A histidine on a strand, with an arginine and a lysine for company, marked the site on this bacterial nitrogen regulatory protein where a 67-residue minibinder was modelled. No experiments stood behind the structures or binding outcomes here; all were computed predictions.

Target: MNISDNLVKDLVIHELASSGKAEVLKEMVSALKATGFEFDVEKALGVLNDREKLGTTGIGDGIAIPHGKLECLEEIVVIVGRSRDGVDFESLDMKPCKIFFMVLAPEQGAGAHLKVLAQISRQLKDEAFRQAFIDTNDKQELLNLLGVS

Starting binder: MSLLERVLEAYRSNPDNPIDAVYEVLEGEPEEAYDAAFEYLEREIGNAKFLFEFPERFGEEIERREQ

Modelled complex:
Amino acid sequence: MNISDNLVKDLVIHELASSGKAEVLKEMVSALKATGFEFDVEKALGVLNDREKLGTTGIGDGIAIPHGKLECLEEIVVIVGRSRDGVDFESLDMKPCKIFFMVLAPEQGAGAHLKVLAQISRQLKDEAFRQAFIDTNDKQELLNLLGVS
Amino acid sequence: MSLLERVLEAYRSNPDNPIDAVYEVLEGEPEEAYDAAFEYLEREIGNAKFLFEFPERFGEEIERREQ
């Protein structure tokens, strides 16, 4: 299993424009809408916000993994974003988040959601990978680091 | 007591090693049970450290089964 198996070029945002939590969730969901995929944007944001209310997905070390299940999906969608200066995401360590992996999963899917989260968690445990991610200078460098052709 | 109730009890009763305790309860269960346990614990606990550790441990379990 490889982190790139669920990644698509058009859903990798090299530089997030947002500085706040609600703003960055909207920015990332909008990237999905921009691909032409038809879905209920307000429902997606609602699901993501409801999940954040249970406890922040800003897990420390500059990482946020916003996620939720969205019934209109037939497959897992991953949106990736980098913020060099960081987003205020209300992280557990009270520091900005610079690495974003948003995971949207179908409502029905045995283990697939958890498998994708496992891939992300294992890769982001590597401090050198996290630093390389943050330090990329353009989208192609980030795609190369992620193994996305 | 249901599987999910045992999972939650294992988590809460083992504050030093909660994920190990949960995985002991889930031992031998199909992958669907792990997904259900993750969703259940996520709603009951909401701890961001859990969000990293539970999936990481699942990745190890899947690798073990594929070998």

On the binder's third helix, Glu42 met that histidine, target His67, along with target Arg51, while binder Asp35 and Glu39 paired with target Lys69. The fourth helix lay across target Ile59 and the helix carrying target Leu114, Leu117 and Lys125. Every swap was in the binder, and each mutant was compared with the parent, meaning the best design so far.

Were the binder to take on tyrosine 34 to phenylalanine and lysine 49 to arginine, the predicted result would be better binding. Either ring at 34 only grazed target Leu114, and neither residue at 49 made a steady contact, so their own contacts did not explain the gain. Elsewhere, binder Phe38 picked up target His113. This mutant became the parent.

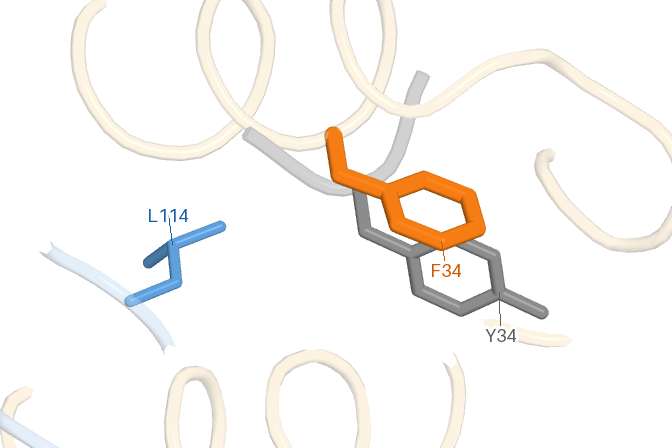
Tyrosine 34 to phenylalanine near target Leu114, with the old side chain gray, the new one orange and target residues blue. In every panel, a dashed line is a polar contact in that particular model; the discussion ignores those that don't recur across predictions.

Should glutamate 39 to tyrosine, glutamate 42 to glutamine and phenylalanine 54 to tyrosine be made, recognition was expected to deteriorate sharply. No reliable pose emerged. The glutamates had formed salt bridges with target Lys69 and Arg51, so lost charge was a plausible cause, though the ring against target Leu114 changed too.

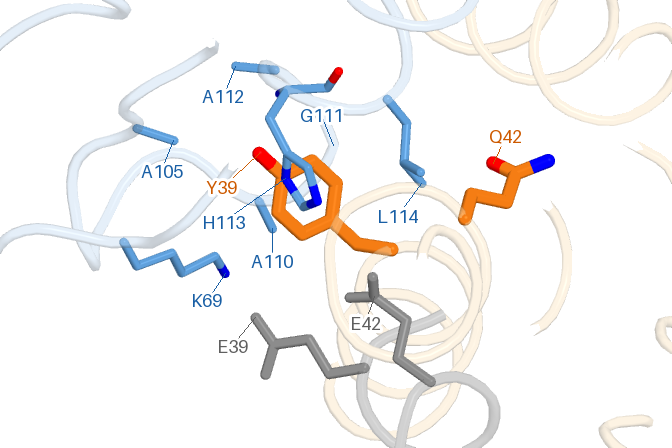
Glutamate 42 to glutamine and glutamate 39 to tyrosine, overlaid on the parent's pose, with target Lys69, His113 and Leu114.

When aspartate 35 to glutamine and proline 55 to serine were introduced, predicted binding held about steady. Binder Gln35 gave up the salt bridge to target Lys69 but hydrogen-bonded to the backbone of target Leu114. Binder Ser55 traded some packing for a hydrogen bond to target Ser121. These exchanges may have cancelled, and the parent stayed.

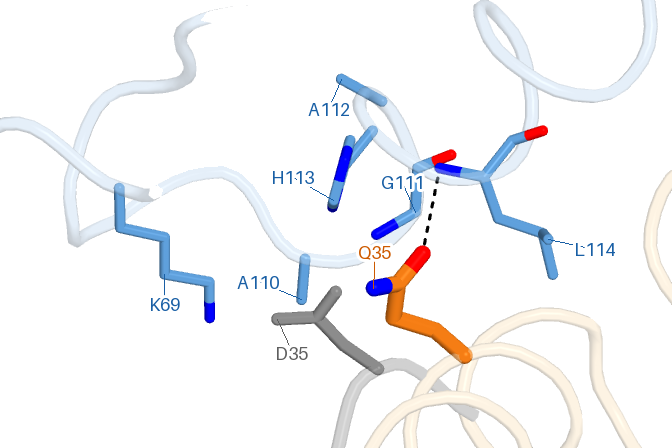
Aspartate 35 to glutamine, with target Lys69, Ala110, His113 and Leu114.

With aspartate 35 to methionine, glutamate 42 to arginine and glutamate 66 to alanine, the modelled complex seemed far more loosely bound. The binder could not be placed with confidence. These acids had paired with target Lys69, Arg51 and Lys115 respectively, and the new arginine probably added repulsion.

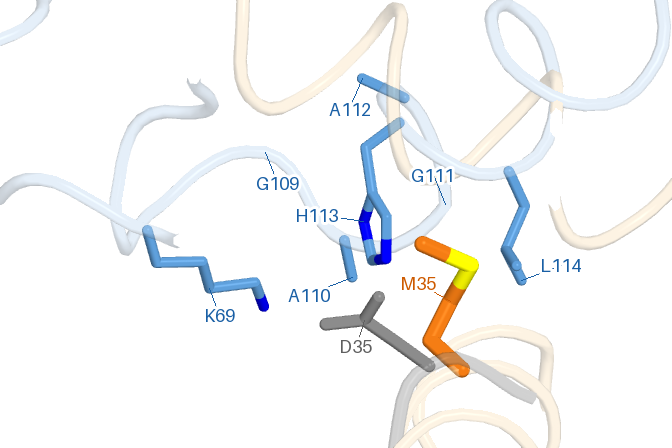
Aspartate 35 to methionine, overlaid on the parent's pose, with target Lys69, Ala110 and His113.

Were glutamate 39 to tyrosine and glutamate 56 to glutamine adopted, the computed result would be a loss of binding. Binder Tyr39 lay against target Lys69 and His113, and binder Gln56 hydrogen-bonded to target Lys125. Neutral contacts apparently could not replace the salt bridges to those lysines.

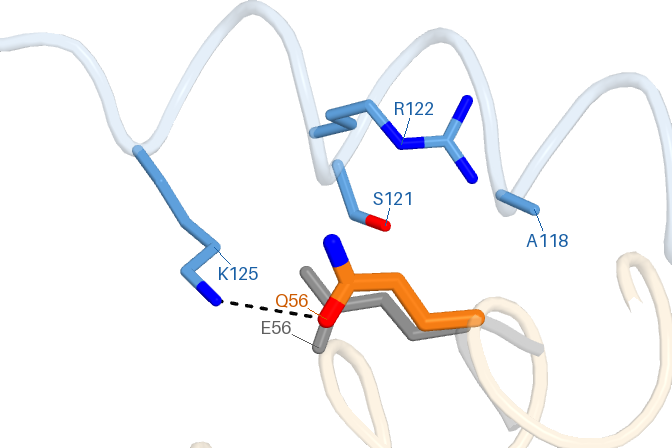
Glutamate 56 to glutamine, with target Ser121 and Lys125.

Should phenylalanine 38 to leucine and glutamate 63 to tyrosine be made, recognition was predicted to deteriorate badly. Binder Phe38 had covered target His113, Leu114 and Leu117, while binder Glu63 had paired with target Arg122. Either loss could have mattered, and the mutant gave no trustworthy pose to inspect.

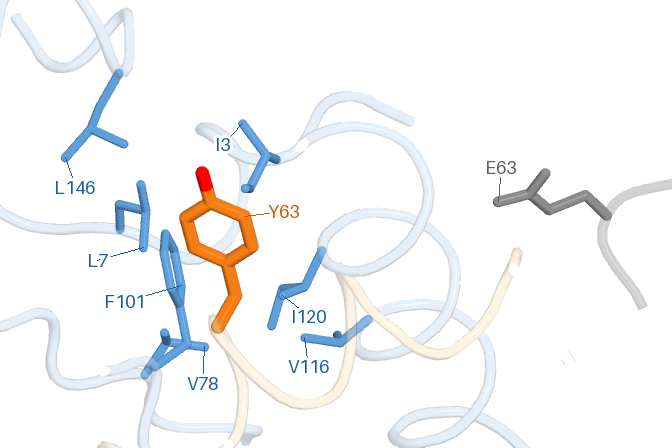
Glutamate 63 to tyrosine, overlaid on the parent's pose, with target residues including Val116 and Ile120.

When glutamate 39 to aspartate, glutamate 53 to alanine and proline 55 to serine went in, predicted binding improved. The shorter acid still reached target Lys69, position 53 made no lasting contact either way, and the serine kept only target Leu117. Binder Gly46 and Arg49 gained hydrogen bonds to target Arg51 and the Ile59 backbone, perhaps reflecting better seating. All three swaps passed into the new parent.

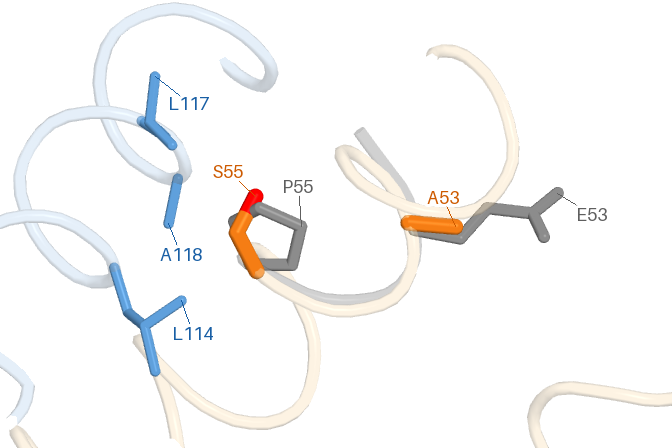
Proline 55 to serine and glutamate 53 to alanine, with target Leu114, Leu117 and Ala118.

With arginine 49 to glutamate and isoleucine 62 to leucine, the computed complex seemed more loosely bound. Binder Glu49 lost the hydrogen bond to target Ile59 and the packing against target Leu92. Binder Leu62 kept target Lys115 but no longer reached Gly111 or Leu114, suggesting a poorer fit toward both ends of the fourth helix.

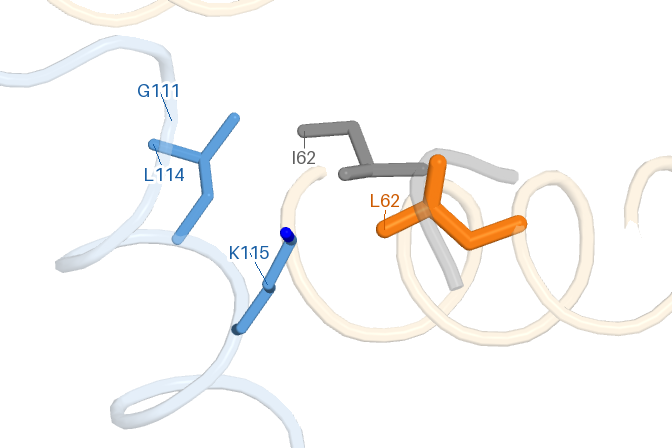
Isoleucine 62 to leucine, with target Gly111, Leu114 and Lys115.

Were the parent to take on glutamate 31 to aspartate, serine 55 to proline and glutamate 56 to isoleucine, predicted binding would weaken. Binder Asp31 only brushed target Ala110, and the proline regained target Ala118. Binder Ile56 could neither hydrogen-bond to target Ser121 nor pair with target Lys125, a likely cost.

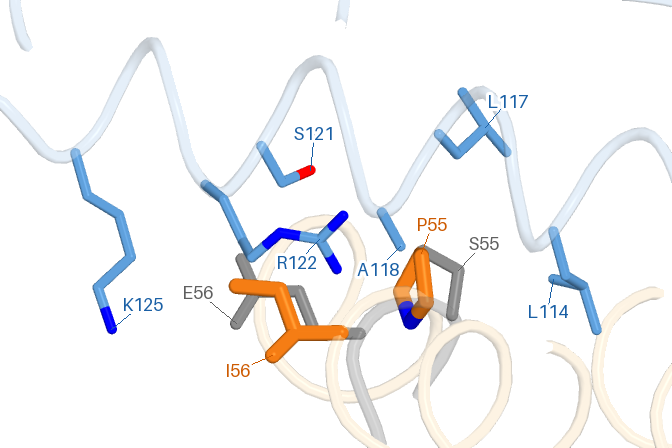
Glutamate 56 to isoleucine and serine 55 to proline, with target Ala118, Ser121 and Lys125.

Should isoleucine 62 to arginine and glutamate 63 to leucine be made, recognition was expected to fall steeply. The arginine put positive charge beside target Lys115, and the leucine touched target Arg122 without the former salt bridge. Both changes looked ill suited to this basic helix.

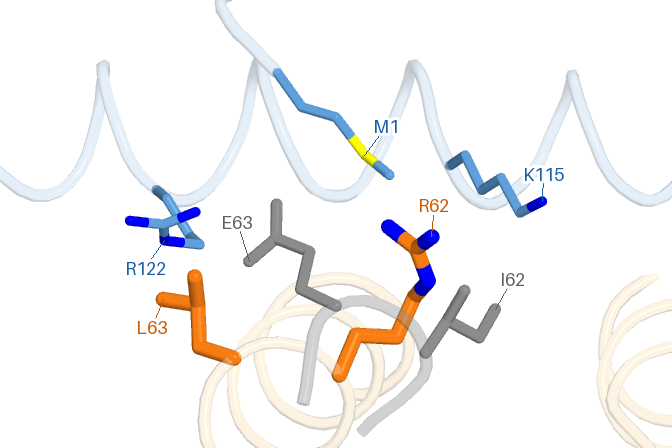
Isoleucine 62 to arginine and glutamate 63 to leucine, with the parent overlaid on the new pose beside target Met1, Lys115 and Arg122.

When arginine 49 to serine, phenylalanine 52 to lysine and glutamate 56 to histidine were introduced, computed binding declined greatly. Binder Phe52 had nestled among target Ile59, Ile65, His67 and Leu117. Lysine kept only the first, probably a poor match for so nonpolar a patch. The serine lost the bond to the target Ile59 backbone, and the histidine hydrogen-bonded to target Lys125 without a salt bridge.

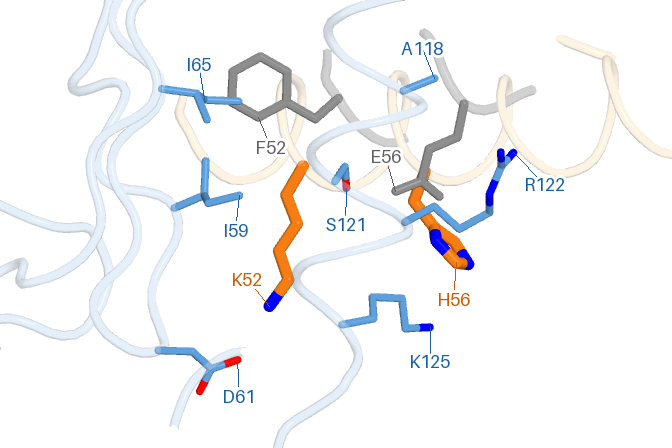
Phenylalanine 52 to lysine and glutamate 56 to histidine, with target Ile59, Ile65 and Lys125.

With phenylalanine 38 to glutamine and glutamate 63 to phenylalanine, the modelled complex seemed much looser. Binder Gln38 hydrogen-bonded to target His113 but let go of Leu117, while binder Phe63 left target Arg122 for Met1. The new contacts seemed poor compensation for aromatic packing and a charge pair.

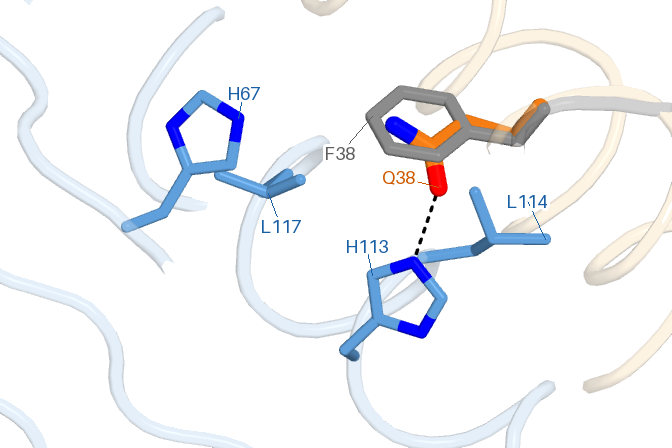
Phenylalanine 38 to glutamine, with target His113, Leu114 and Leu117.

Were arginine 49 to aspartate and serine 55 to leucine adopted, the expected result would be weaker binding. The leucine added packing against target Leu114, but the short aspartate lost target Ile59 and scarcely reached Leu92. As with glutamate there, the arginine's reach may have been missed.

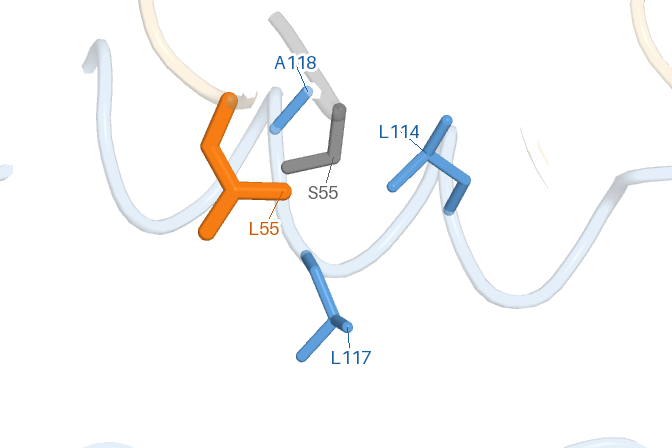
Serine 55 to leucine, with target Leu114, Leu117 and Ala118.

Should leucine 51 to tryptophan and glutamate 60 to tyrosine be made, recognition was predicted to deteriorate severely. No dependable pose resulted. In the parent, binder Leu51 only skimmed target Arg51, and binder Glu60 paired with target Arg122. Added bulk and lost charge were both possible causes.

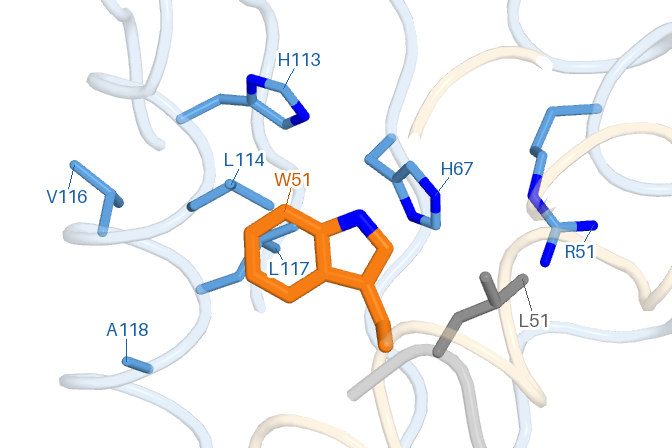
Leucine 51 to tryptophan, overlaid on the parent's pose, with target Arg51, His67 and Leu117.

When glutamate 42 to arginine and isoleucine 62 to valine went in, predicted binding dropped sharply. The binder's placement was again uncertain. Reversing the charge that faced target Arg51 and His67 was the likelier culprit, though valine also shortened a side chain resting on target Gly111, Leu114 and Lys115.

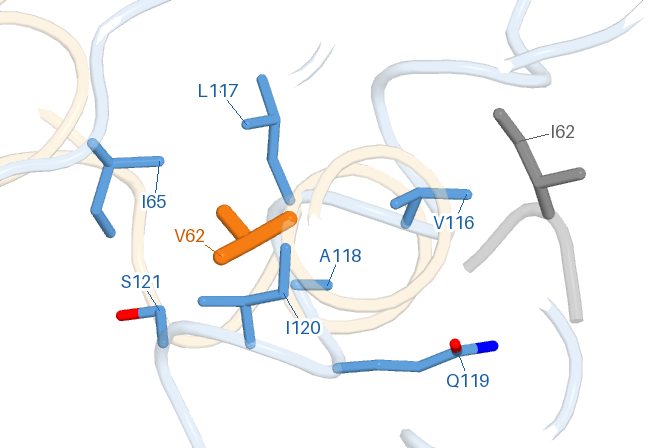
Isoleucine 62 to valine, overlaid on the parent's pose, with target Leu117, Ala118 and Ser121.

With asparagine 17 to glutamate and glycine 59 to leucine, the modelled complex seemed more tightly bound. Binder position 17, in a loop, had no steady contact before or after. Where glycine had hardly met the target, binder Leu59 packed against its Met1, Lys115, Ala118, Gln119 and Arg122. Filling that space plausibly helped, although neither swap was tested alone. Both entered the new parent.

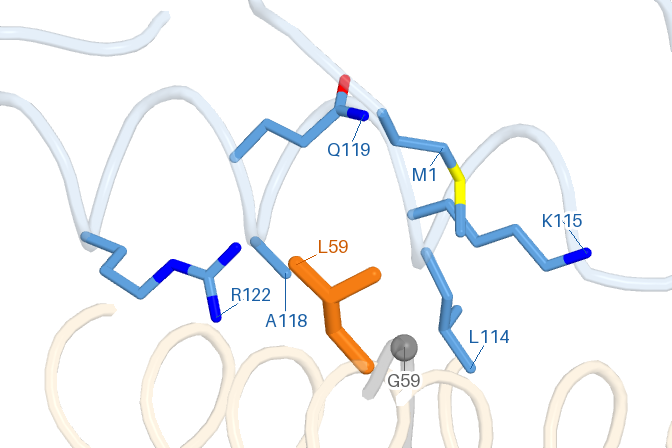
Glycine 59 to leucine, with target Met1, Lys115, Ala118, Gln119 and Arg122.

Were the binder to take on phenylalanine 54 to glycine and phenylalanine 58 to tyrosine, the predicted result would be a large loss of binding. Binder Tyr58 kept target Leu114 and Lys115 but lost Gly111, and binder Phe54 had only grazed target Leu114. Those small changes hardly explained the drop; glycine may have destabilized the fourth helix.

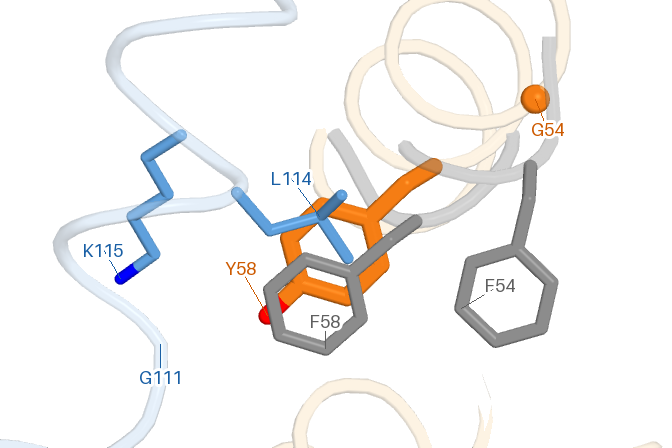
Phenylalanine 58 to tyrosine and phenylalanine 54 to glycine, with target Gly111, Leu114 and Lys115.

Should phenylalanine 54 to asparagine and glutamate 63 to aspartate be made, recognition was expected to worsen greatly. Neither new residue held a steady contact, and the pose shifted. Aspartate may have been too short for target Arg122, and the missing ring may have supported the binder's own fold.

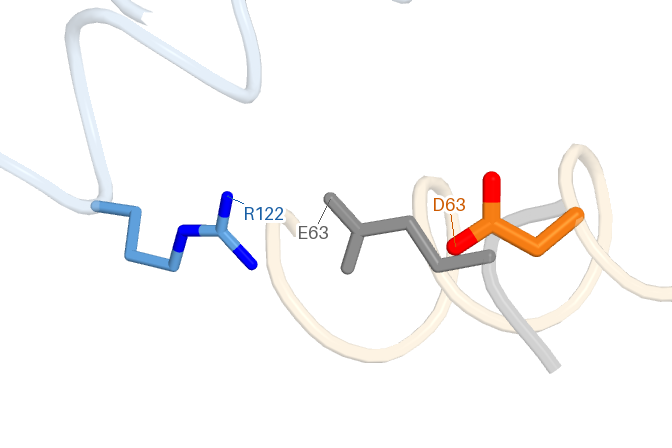
Glutamate 63 to aspartate, with target Arg122.

When glutamate 31 to tyrosine, glycine 46 to tryptophan and phenylalanine 52 to glutamine were introduced, computed binding declined steeply. Binder position 31 stayed peripheral, the loop at 46 lost its backbone hydrogen bond to target Arg51, and binder Gln52 retained only target Ile59. A polar side chain again seemed unable to stand in for that ring.

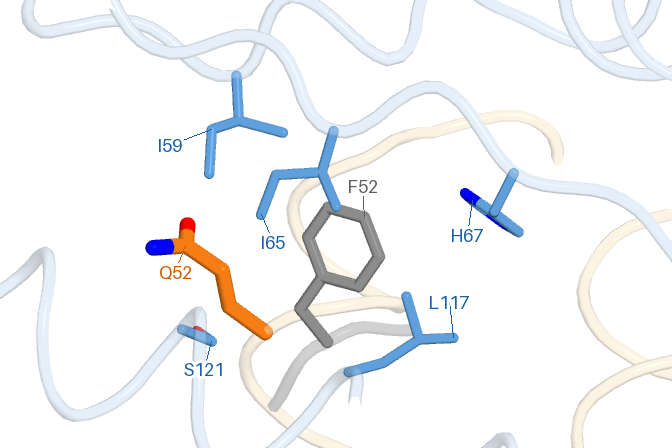
Phenylalanine 52 to glutamine, with target Ile59, Ile65, His67, Leu117 and Ser121.

The best design overall was the parent carrying binder Glu17, Phe34, Asp39, Arg49, Ala53, Ser55 and Leu59. It was predicted to bind far better than the start, with a confidently modelled interface.

Final binder: MSLLERVLEAYRSNPDEPIDAVYEVLEGEPEEAFDAAFDYLEREIGNARFLFAFSERFLEEIERREQ

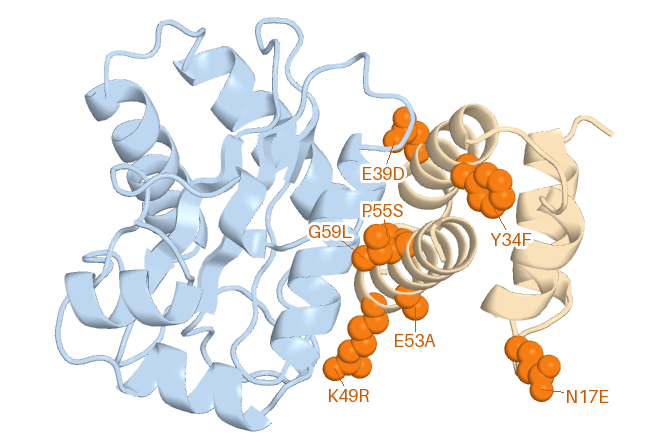
The whole final complex, with the target pale blue, the binder pale orange and side chains that differ from the start as orange spheres.

The predictions favored a nonpolar center bordered by acids, with the caveat that swaps always came in groups. In the center, binder Phe38 covered target Leu114 and Leu117, binder Phe52 sat among target Ile59, Ile65 and His67, and binder Phe58, Leu59 and Ile62 lined the helix around target Lys115. At the border, binder Asp35 and Asp39 faced target Lys69, binder Glu42 met target Arg51 and His67, and binder Glu56 and Glu63 reached target Lys125 and Arg122 respectively.

The models also preferred a binder with glycine in the loop at 46, arginine at 49 and phenylalanine at 54, and they accepted a small serine at 55. They disfavored mutants that made the central rings polar, put an acid at 49, removed the glutamates at 42, 56 or 63, or aimed positive charge at target Arg51 or Lys115.